# Shaping a minibinder against a DUF4268 protein

Our target is a bacterial protein containing a DUF4268 domain, and the sequence we use may cover just one domain of it.

Target sequence: MYSKAEAKKLREDFWISFGKSFPRKWTLYNTKIKDFSFKFSFDTRKARVLLAVEDPDETTRSLYYNKLLSLKTLLQEEYLPDLVFEEHFLLDNGKEISCVYVELPNVTIHNKATWQSAMEFLYQSMLQFEAFWAEYKDIIQEEK

Our starting minibinder, 71 residues long: QEEDDEIGEVNPAVVERKIEAGDLEGLAAYLARKLGFSPSLTVREALRDALDNAEEQGEDELIFMLAEVLQ

Predicted complex (target, then binder):
Amino acid sequence: MYSKAEAKKLREDFWISFGKSFPRKWTLYNTKIKDFSFKFSFDTRKARVLLAVEDPDETTRSLYYNKLLSLKTLLQEEYLPDLVFEEHFLLDNGKEISCVYVELPNVTIHNKATWQSAMEFLYQSMLQFEAFWAEYKDIIQEEK
Amino acid sequence: QEEDDEIGEVNPAVVERKIEAGDLEGLAAYLARKLGFSPSLTVREALRDALDNAEEQGEDELIFMLAEVLQ
């Protein structure tokens, strides 16, 4: 078990190493949709790449989630076969969001031996999300 | 995602926009306002303190963006 300071340094070191290993500009929050973003996540049990819909208004959140859901077959067949769809996803802080994500289990930011697998997973999964976004962002950004 | 002047949660979309614009002074000022840091901090000190806060809160995307800027 790492001290608070050691755990903090590991998290910082990981993200520095990830950025140096894969130097490119990611979309992240630049989607032109409020509270709609691509995220990396890596904790003590798993790594994830998510497309998160976080608008506190449930109607708006459902609108964008349902747009993604309508593309589920396309997403799973052409981009991310293991993509999970969660309309009601509870964050650790108690906030409810909608998201779609892929997960790599059994990697931990506290074990550097798993970092290469986590980095490759994070990079390759986000590349597929980016390819999807490049093709379909106009449809998702439309207000209908 | 709007800039605001009151203490509160850091908006990662604002952080991303300022990084993309190369506006590190504006980024540091925004972070200092949101997190309640001294206005006398240098840009680098404010960014370091904001990164420490993001690490405390477990905000992986903020850690990713701010750690890269501090390199």
């Amino acid at each position: 078990m790492y001290s608070k300071a050691e755990a903090k340094k590991l998290r910082e070191d990981f993200w520095i190493s990830f950025g140096k290993s894969f130097p490119r500009k990611w979309t992240l929050y630049n989607t032109k949709i409020k509270d709609f973003s691509f995220k990396f996540s890596f904790d003590t049990r798993k790594a994830r790449v998510l497309l998160a819909v976080e608008d506190p208004d449930e109607t708006t959140r459902s609108l964008y989630y349902n747009k993604l859901l309508s593309l589920k077959t396309l997403l799973q067949e052409e981009y991310l076969p293991d993509l999970v769809f969660e309309e009601h996803f509870l964050l650790d802080n108690g906030k409810e969001i909608s998201c779609v994500y892929v997960e790599l289990p059994n990697v931990t930011i506290h074990n550097k031996a798993t970092w290469q697998s986590a980095m490759e997973f994070l990079y390759q999964s986000m590349l597929q999300f980016e390819a999807f976004w490049a093709e379909y962002k106009d449809i998702i950004q439309e207000e209908k | 995602q709007e800039e605001d002047d009151e203490i509160g949660e850091v908006n990662p979309a604002v952080v991303e926009r300022k990084i993309e614009a190369g506006d590190l002074e504006g980024l540091a000022a925004y972070l200092a306002r949101k997190l309640g840091f001294s206005p006398s901090l240098t840009v680098r000190e404010a960014l370091r303190d904001a990164l420490d806060n993001a690490e405390e809160q477990g905000e992986d995307e903020l850690i990713f963006m701010l750690a890269e800027v501090l390199q």

Treat every effect on binding here as a prediction, since structures and outcomes alike are computed rather than measured.

Let's walk across the site. A helical stretch of the target offers the charged K4, K8, R11 and E12. Then comes a hydrophobic patch made of W15, I16, F18, W26 and F40, the last on a strand running from K39 to F42. A loop presents K25, Y29 and N30.

The binder meets the loop with helix 1, the charged stretch with helix 3, and the hydrophobic patch with helix 4. Each mutant is made from, and compared with, the best design so far, which we'll call the template.

## 1. E56Q

E56Q versus the template: weaker predicted binding. On binder helix 3, E56 forms a salt bridge with target K4. Glutamine still touches that lysine but has no charge to pair with it, which probably explains the drop. Binder E55 also loses its backbone hydrogen bond to target R11, and binder F64 its contact with target F40. We keep E56.

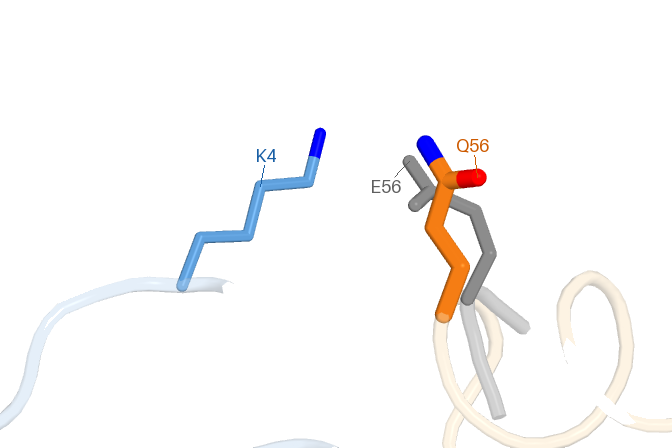
E56Q beside target K4, with the old side chain in gray, the new one in orange and target residues in blue. The close-ups each come from a single predicted structure, whose polar contacts are dashed; a bond that most other predictions lack is treated as absent in the text.

## 2. P12T

The P12T mutant is predicted to engage the target far less strongly than the template does. P12, in binder helix 1, rests against target Y29, and proline rings often sit well on aromatic faces. Threonine may lose that fit or loosen the backbone, but the mutant cannot be placed reliably on the target, so we can't tell. Proline stays.

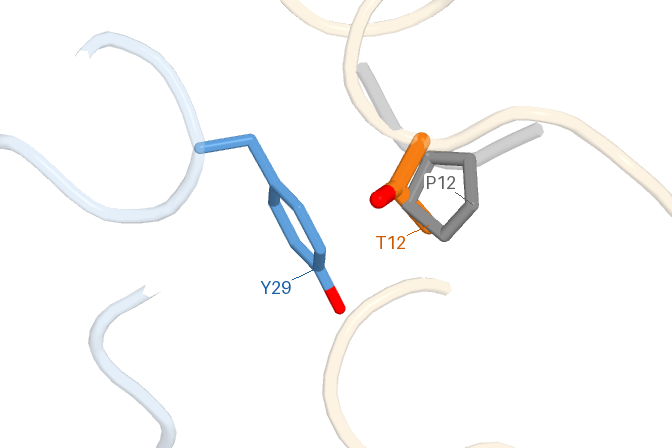
P12T near target Y29, with the mutant laid onto the template's pose.

## 3. P12M and D52W

What P12M with D52W produces is much weaker predicted binding. Methionine replaces the proline against target Y29, while a bulky tryptophan replaces a helix 3 aspartate that only grazes target K8. No dependable complex emerges. Losing proline could be enough, given the previous mutant, but we can't separate the effects, and we keep neither mutation.

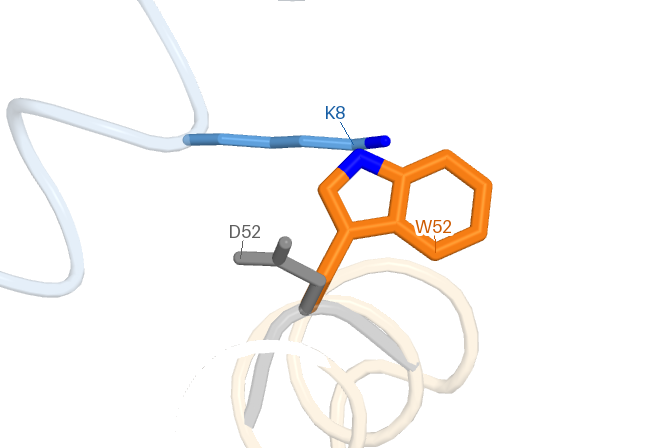
D52W beside target K8.

## 4. D60Q and F64D

D60Q and F64D versus the template: far weaker, by prediction. On binder helix 4, D60 touches target W15 and S41 and hydrogen-bonds to the backbone of F42. Binder F64 nestles among target W15, F18, W26 and F40. Putting a charge among those rings is a likely cost, although the mutant's placement is uncertain and D60Q may contribute. The template stands.

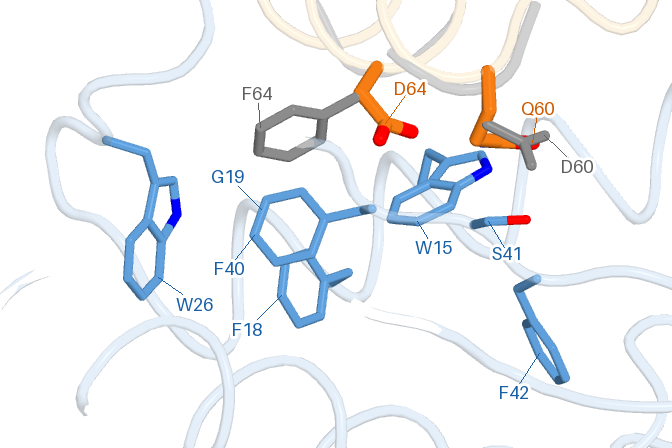
D60Q and F64D laid onto the template's pose, with target residues including W15, F18, W26, F40 and F42.

## 5. R48K

The R48K mutant is expected to hold the target far less strongly than the template. R48, on binder helix 3, makes a salt bridge with target E12. Lysine keeps the charge, yet no convincing bound arrangement appears. Perhaps the pairing needs arginine's longer reach and its broad, hydrogen-bonding tip. We retain arginine.

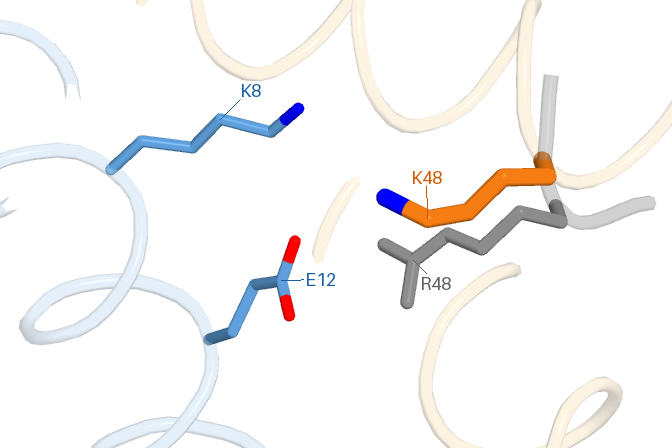
R48K with target K8 and E12.

## 6. E55V

What E55V produces is tighter predicted binding. On binder helix 3, E55 lies against target K8 and E12, uncomfortably close to E12's negative charge. Valine keeps both contacts, and relief of that repulsion is the likely benefit. Elsewhere, binder D60 gains a salt bridge with target R11, while binder A67 and Q71 ease away from target I16. This mutant becomes the template.

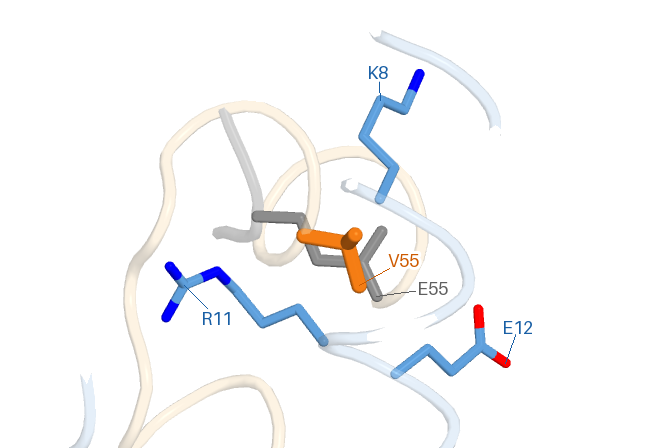
E55V among target K8, R11 and E12.

## 7. A13I and V55W

A13I and V55W versus the template: much weaker computed binding. Binder A13 sits against target Y29, and binder V55 against target K8 and E12. Both replacements are larger, so crowding is plausible at either position, but without a trustworthy complex we can't locate the problem. Neither goes forward.

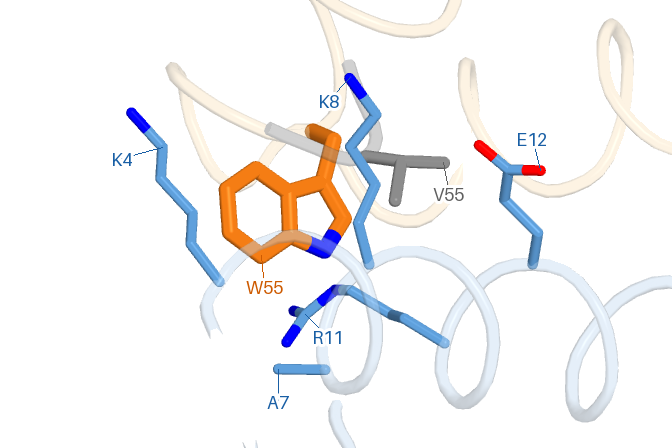
V55W with target K4, A7, K8, R11 and E12.

## 8. G58E

The G58E mutant is predicted to engage the target more strongly than the template does. In the binder loop between helices 3 and 4, glycine hardly reaches target R11. Glutamate supplies a side chain that lies against it. The opposite charges may help too, though no salt bridge is seen between them. E58 joins the template.

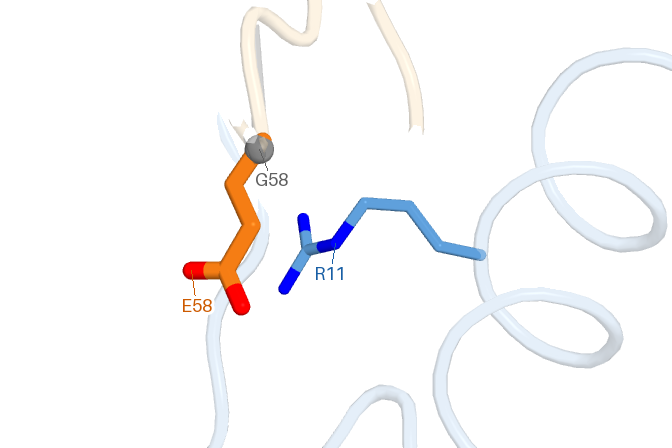
G58E beside target R11.

## 9. V55R and E61F

Together, V55R and E61F produce far weaker predicted binding, with no clear way for the binder to sit. Binder E61, on helix 4, hydrogen-bonds to target Y29 and touches K39, and phenylalanine cannot make that bond. Arginine at binder position 55 would meet the target's positive K8 as well as its negative E12. Either change could hurt, and we drop both.

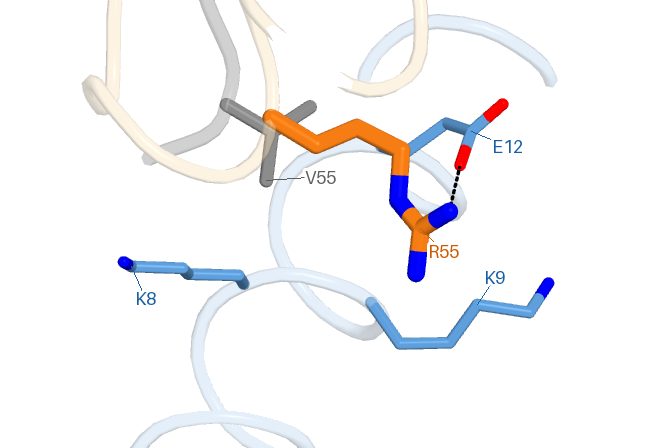
V55R with target K8, K9 and E12.

## 10. E20Q

E20Q versus the template: about equivalent in predicted binding. Binder helix 1 gives up its salt bridge with target K25, which glutamine merely brushes. Meanwhile binder E61 gains a salt bridge with target K39. That may compensate, or the K25 pairing may simply be worth little. We stay with E20.

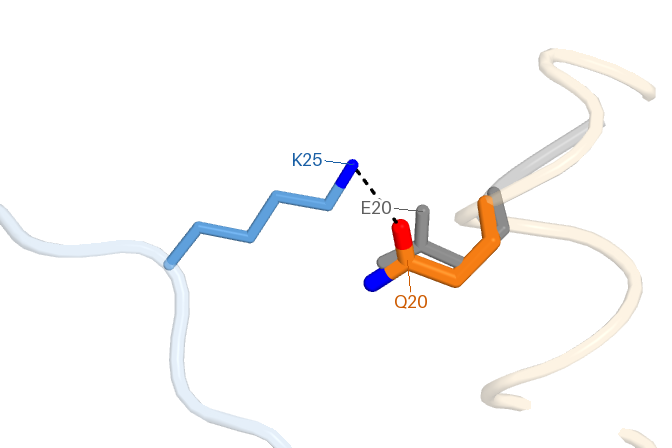
E20Q beside target K25.

## 11. E56D and E58G

With E56D and E58G, the modeled binder engages the target less strongly than the template does. Binder E56 now pairs with target K8, and aspartate preserves that salt bridge. Glycine, however, gives up the contact with target R11, a likely cost given mutant 8. Binder V55 also loses touch with target E12, while binder Q71 settles against target I16. We keep both glutamates.

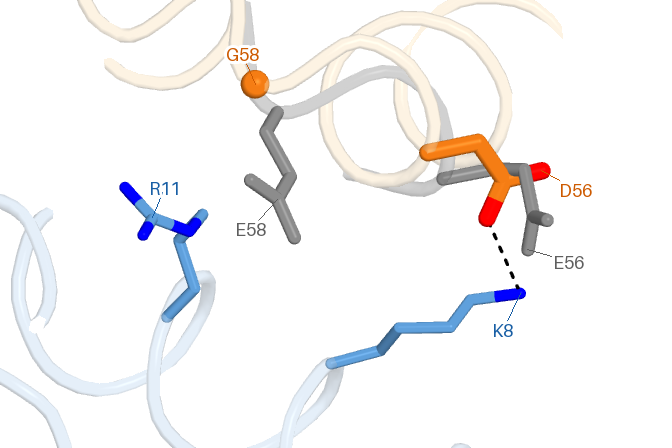
E56D and E58G with target K8 and R11.

## 12. V55K and Q71F

What V55K with Q71F produces is weaker predicted binding. Locally, both look appealing: binder K55 forms a salt bridge with target E12, and F71, at the binder's end, rests on target I16. But binder R48 loses its own bridge to E12, and binder L51 its contact there. The lysine may be displacing a more valuable partner, though its effect isn't isolated. The template is unchanged.

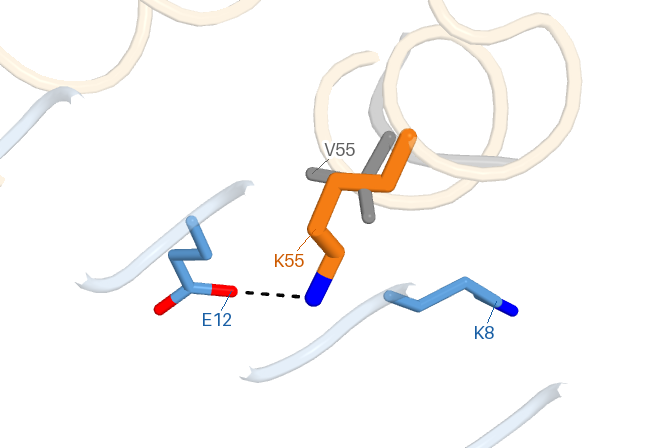
V55K beside target K8 and E12.

## 13. V55N and E61F

V55N and E61F versus the template: far weaker predicted binding. Asparagine puts a polar group where binder V55 meets target K8 and E12, and phenylalanine again removes the group that hydrogen-bonds to target Y29. The new contacts are too uncertain to read. Since mutant 9 shares E61F, suspicion falls there, but both mutants also alter position 55. We take neither mutation.

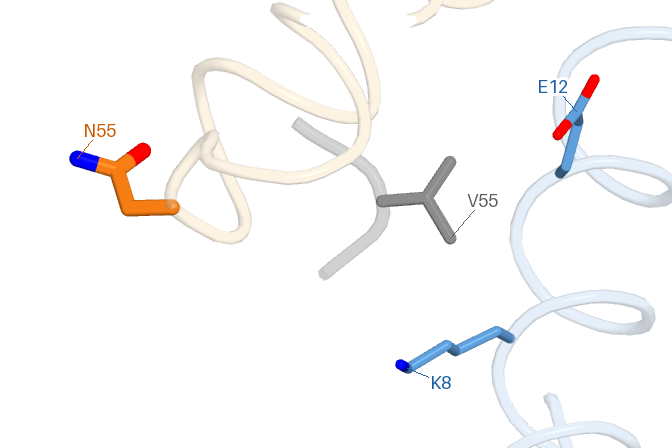
V55N laid onto the template's pose, near target K8 and E12.

## 14. V55L and E68N

The mutant carrying V55L and E68N is expected to engage the target more strongly than the template. Leucine reaches target R11 as well as K8 and E12, and the carbon stems of such charged residues can suit a hydrophobic partner. On binder helix 4, E68 has no steady contact, whereas N68 hydrogen-bonds to the backbone of target W15.

Binder E61 also gains a salt bridge with target K39, and binder F64 and A67 pick up target F40 and I16, respectively, although binder L51 leaves target E12. We can't divide the credit, and both mutations enter the template.

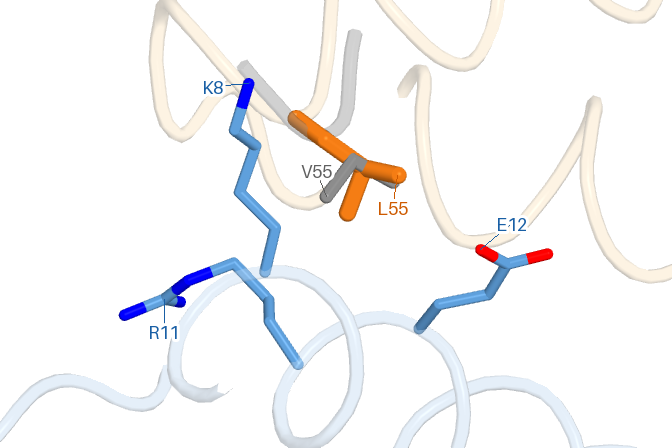
V55L among target K8, R11 and E12.

## 15. L41M

What L41M produces is essentially unaltered predicted binding. This position lies in a binder loop, where neither side chain makes lasting contact with the target, which presumably explains the indifference. We keep leucine.

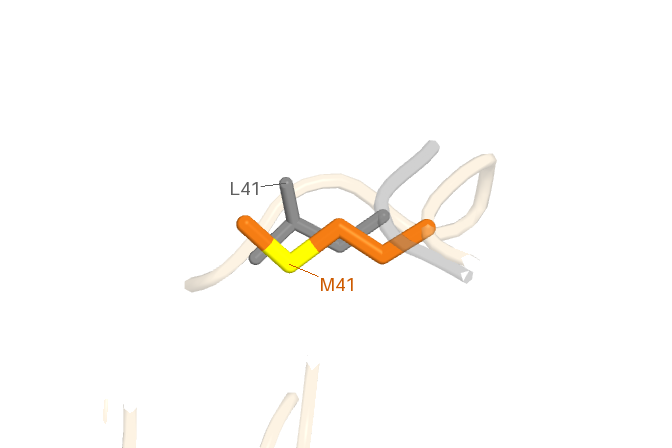
L41M, with no target residue close enough to be drawn.

## 16. L55F and N68G

L55F and N68G versus the template: far weaker computed binding. Phenylalanine touches target A7, K8 and R11 but no longer E12, and glycine loses the hydrogen bond to target W15. Nearby, binder E56 loses its salt bridge to target K8, binder E58 its contact with R11, and binder D60 its hydrogen bond to W15. Binder D52 gains a bridge to target K8 but approaches the like-charged E12. The ring may be unsettling its neighbors, and glycine may destabilize helix 4. Neither is kept.

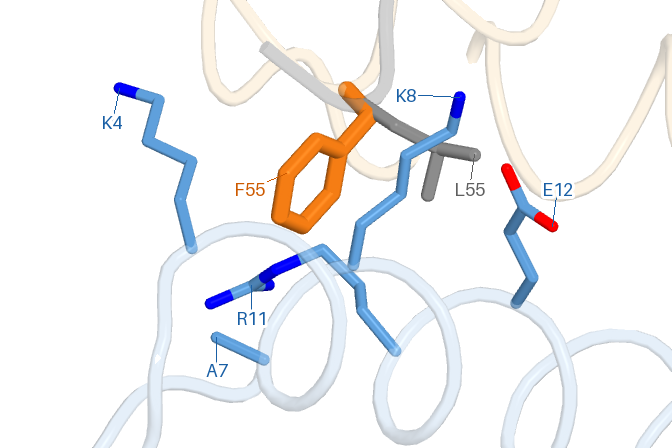
L55F with target K4, A7, K8, R11 and E12.

## What this target wants

The best design of the series is mutant 14, which carries E55L, G58E and E68N relative to the start. It is predicted to bind far better than the starting design, with a confidently modeled interface.

Final sequence: QEEDDEIGEVNPAVVERKIEAGDLEGLAAYLARKLGFSPSLTVREALRDALDNALEQEEDELIFMLANVLQ

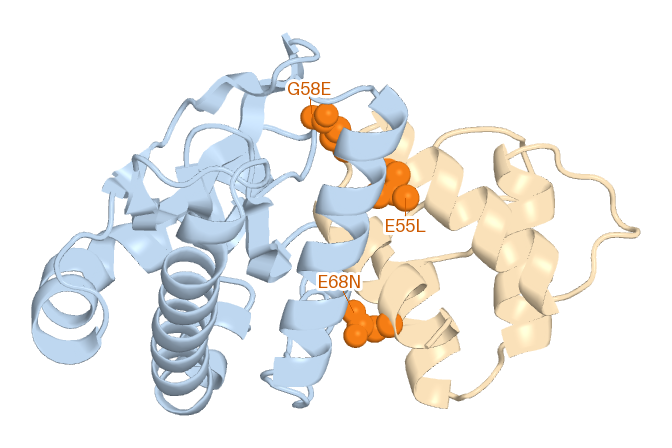
The whole final complex, with the target pale blue, the binder pale orange and the side chains that differ from the start as orange spheres.

At the target's hydrophobic patch, the predictions favor an aromatic binder residue, F64, with D60 and N68 hydrogen-bonding to the target backbone. Around target Y29, they favor the binder's compact P12 and A13 and a hydrogen-bonding E61. Of these positions, only 12 is tested alone, so the other preferences are more tentative.

Along the target's charged helix, they favor a binder with arginine at 48, acidic residues at 56 and 58, and a moderately sized aliphatic side chain, valine or leucine, at 55. Binder positions 20 and 41 tolerate the conservative changes tried.

The predictions argue against replacing binder P12, swapping R48 for lysine, or setting a negative charge at 55 beside target E12. Less directly, they discourage a charge at 64, phenylalanine at 61, and aromatic or positive residues at 55. And they favor judging any new contact together with the contacts it displaces.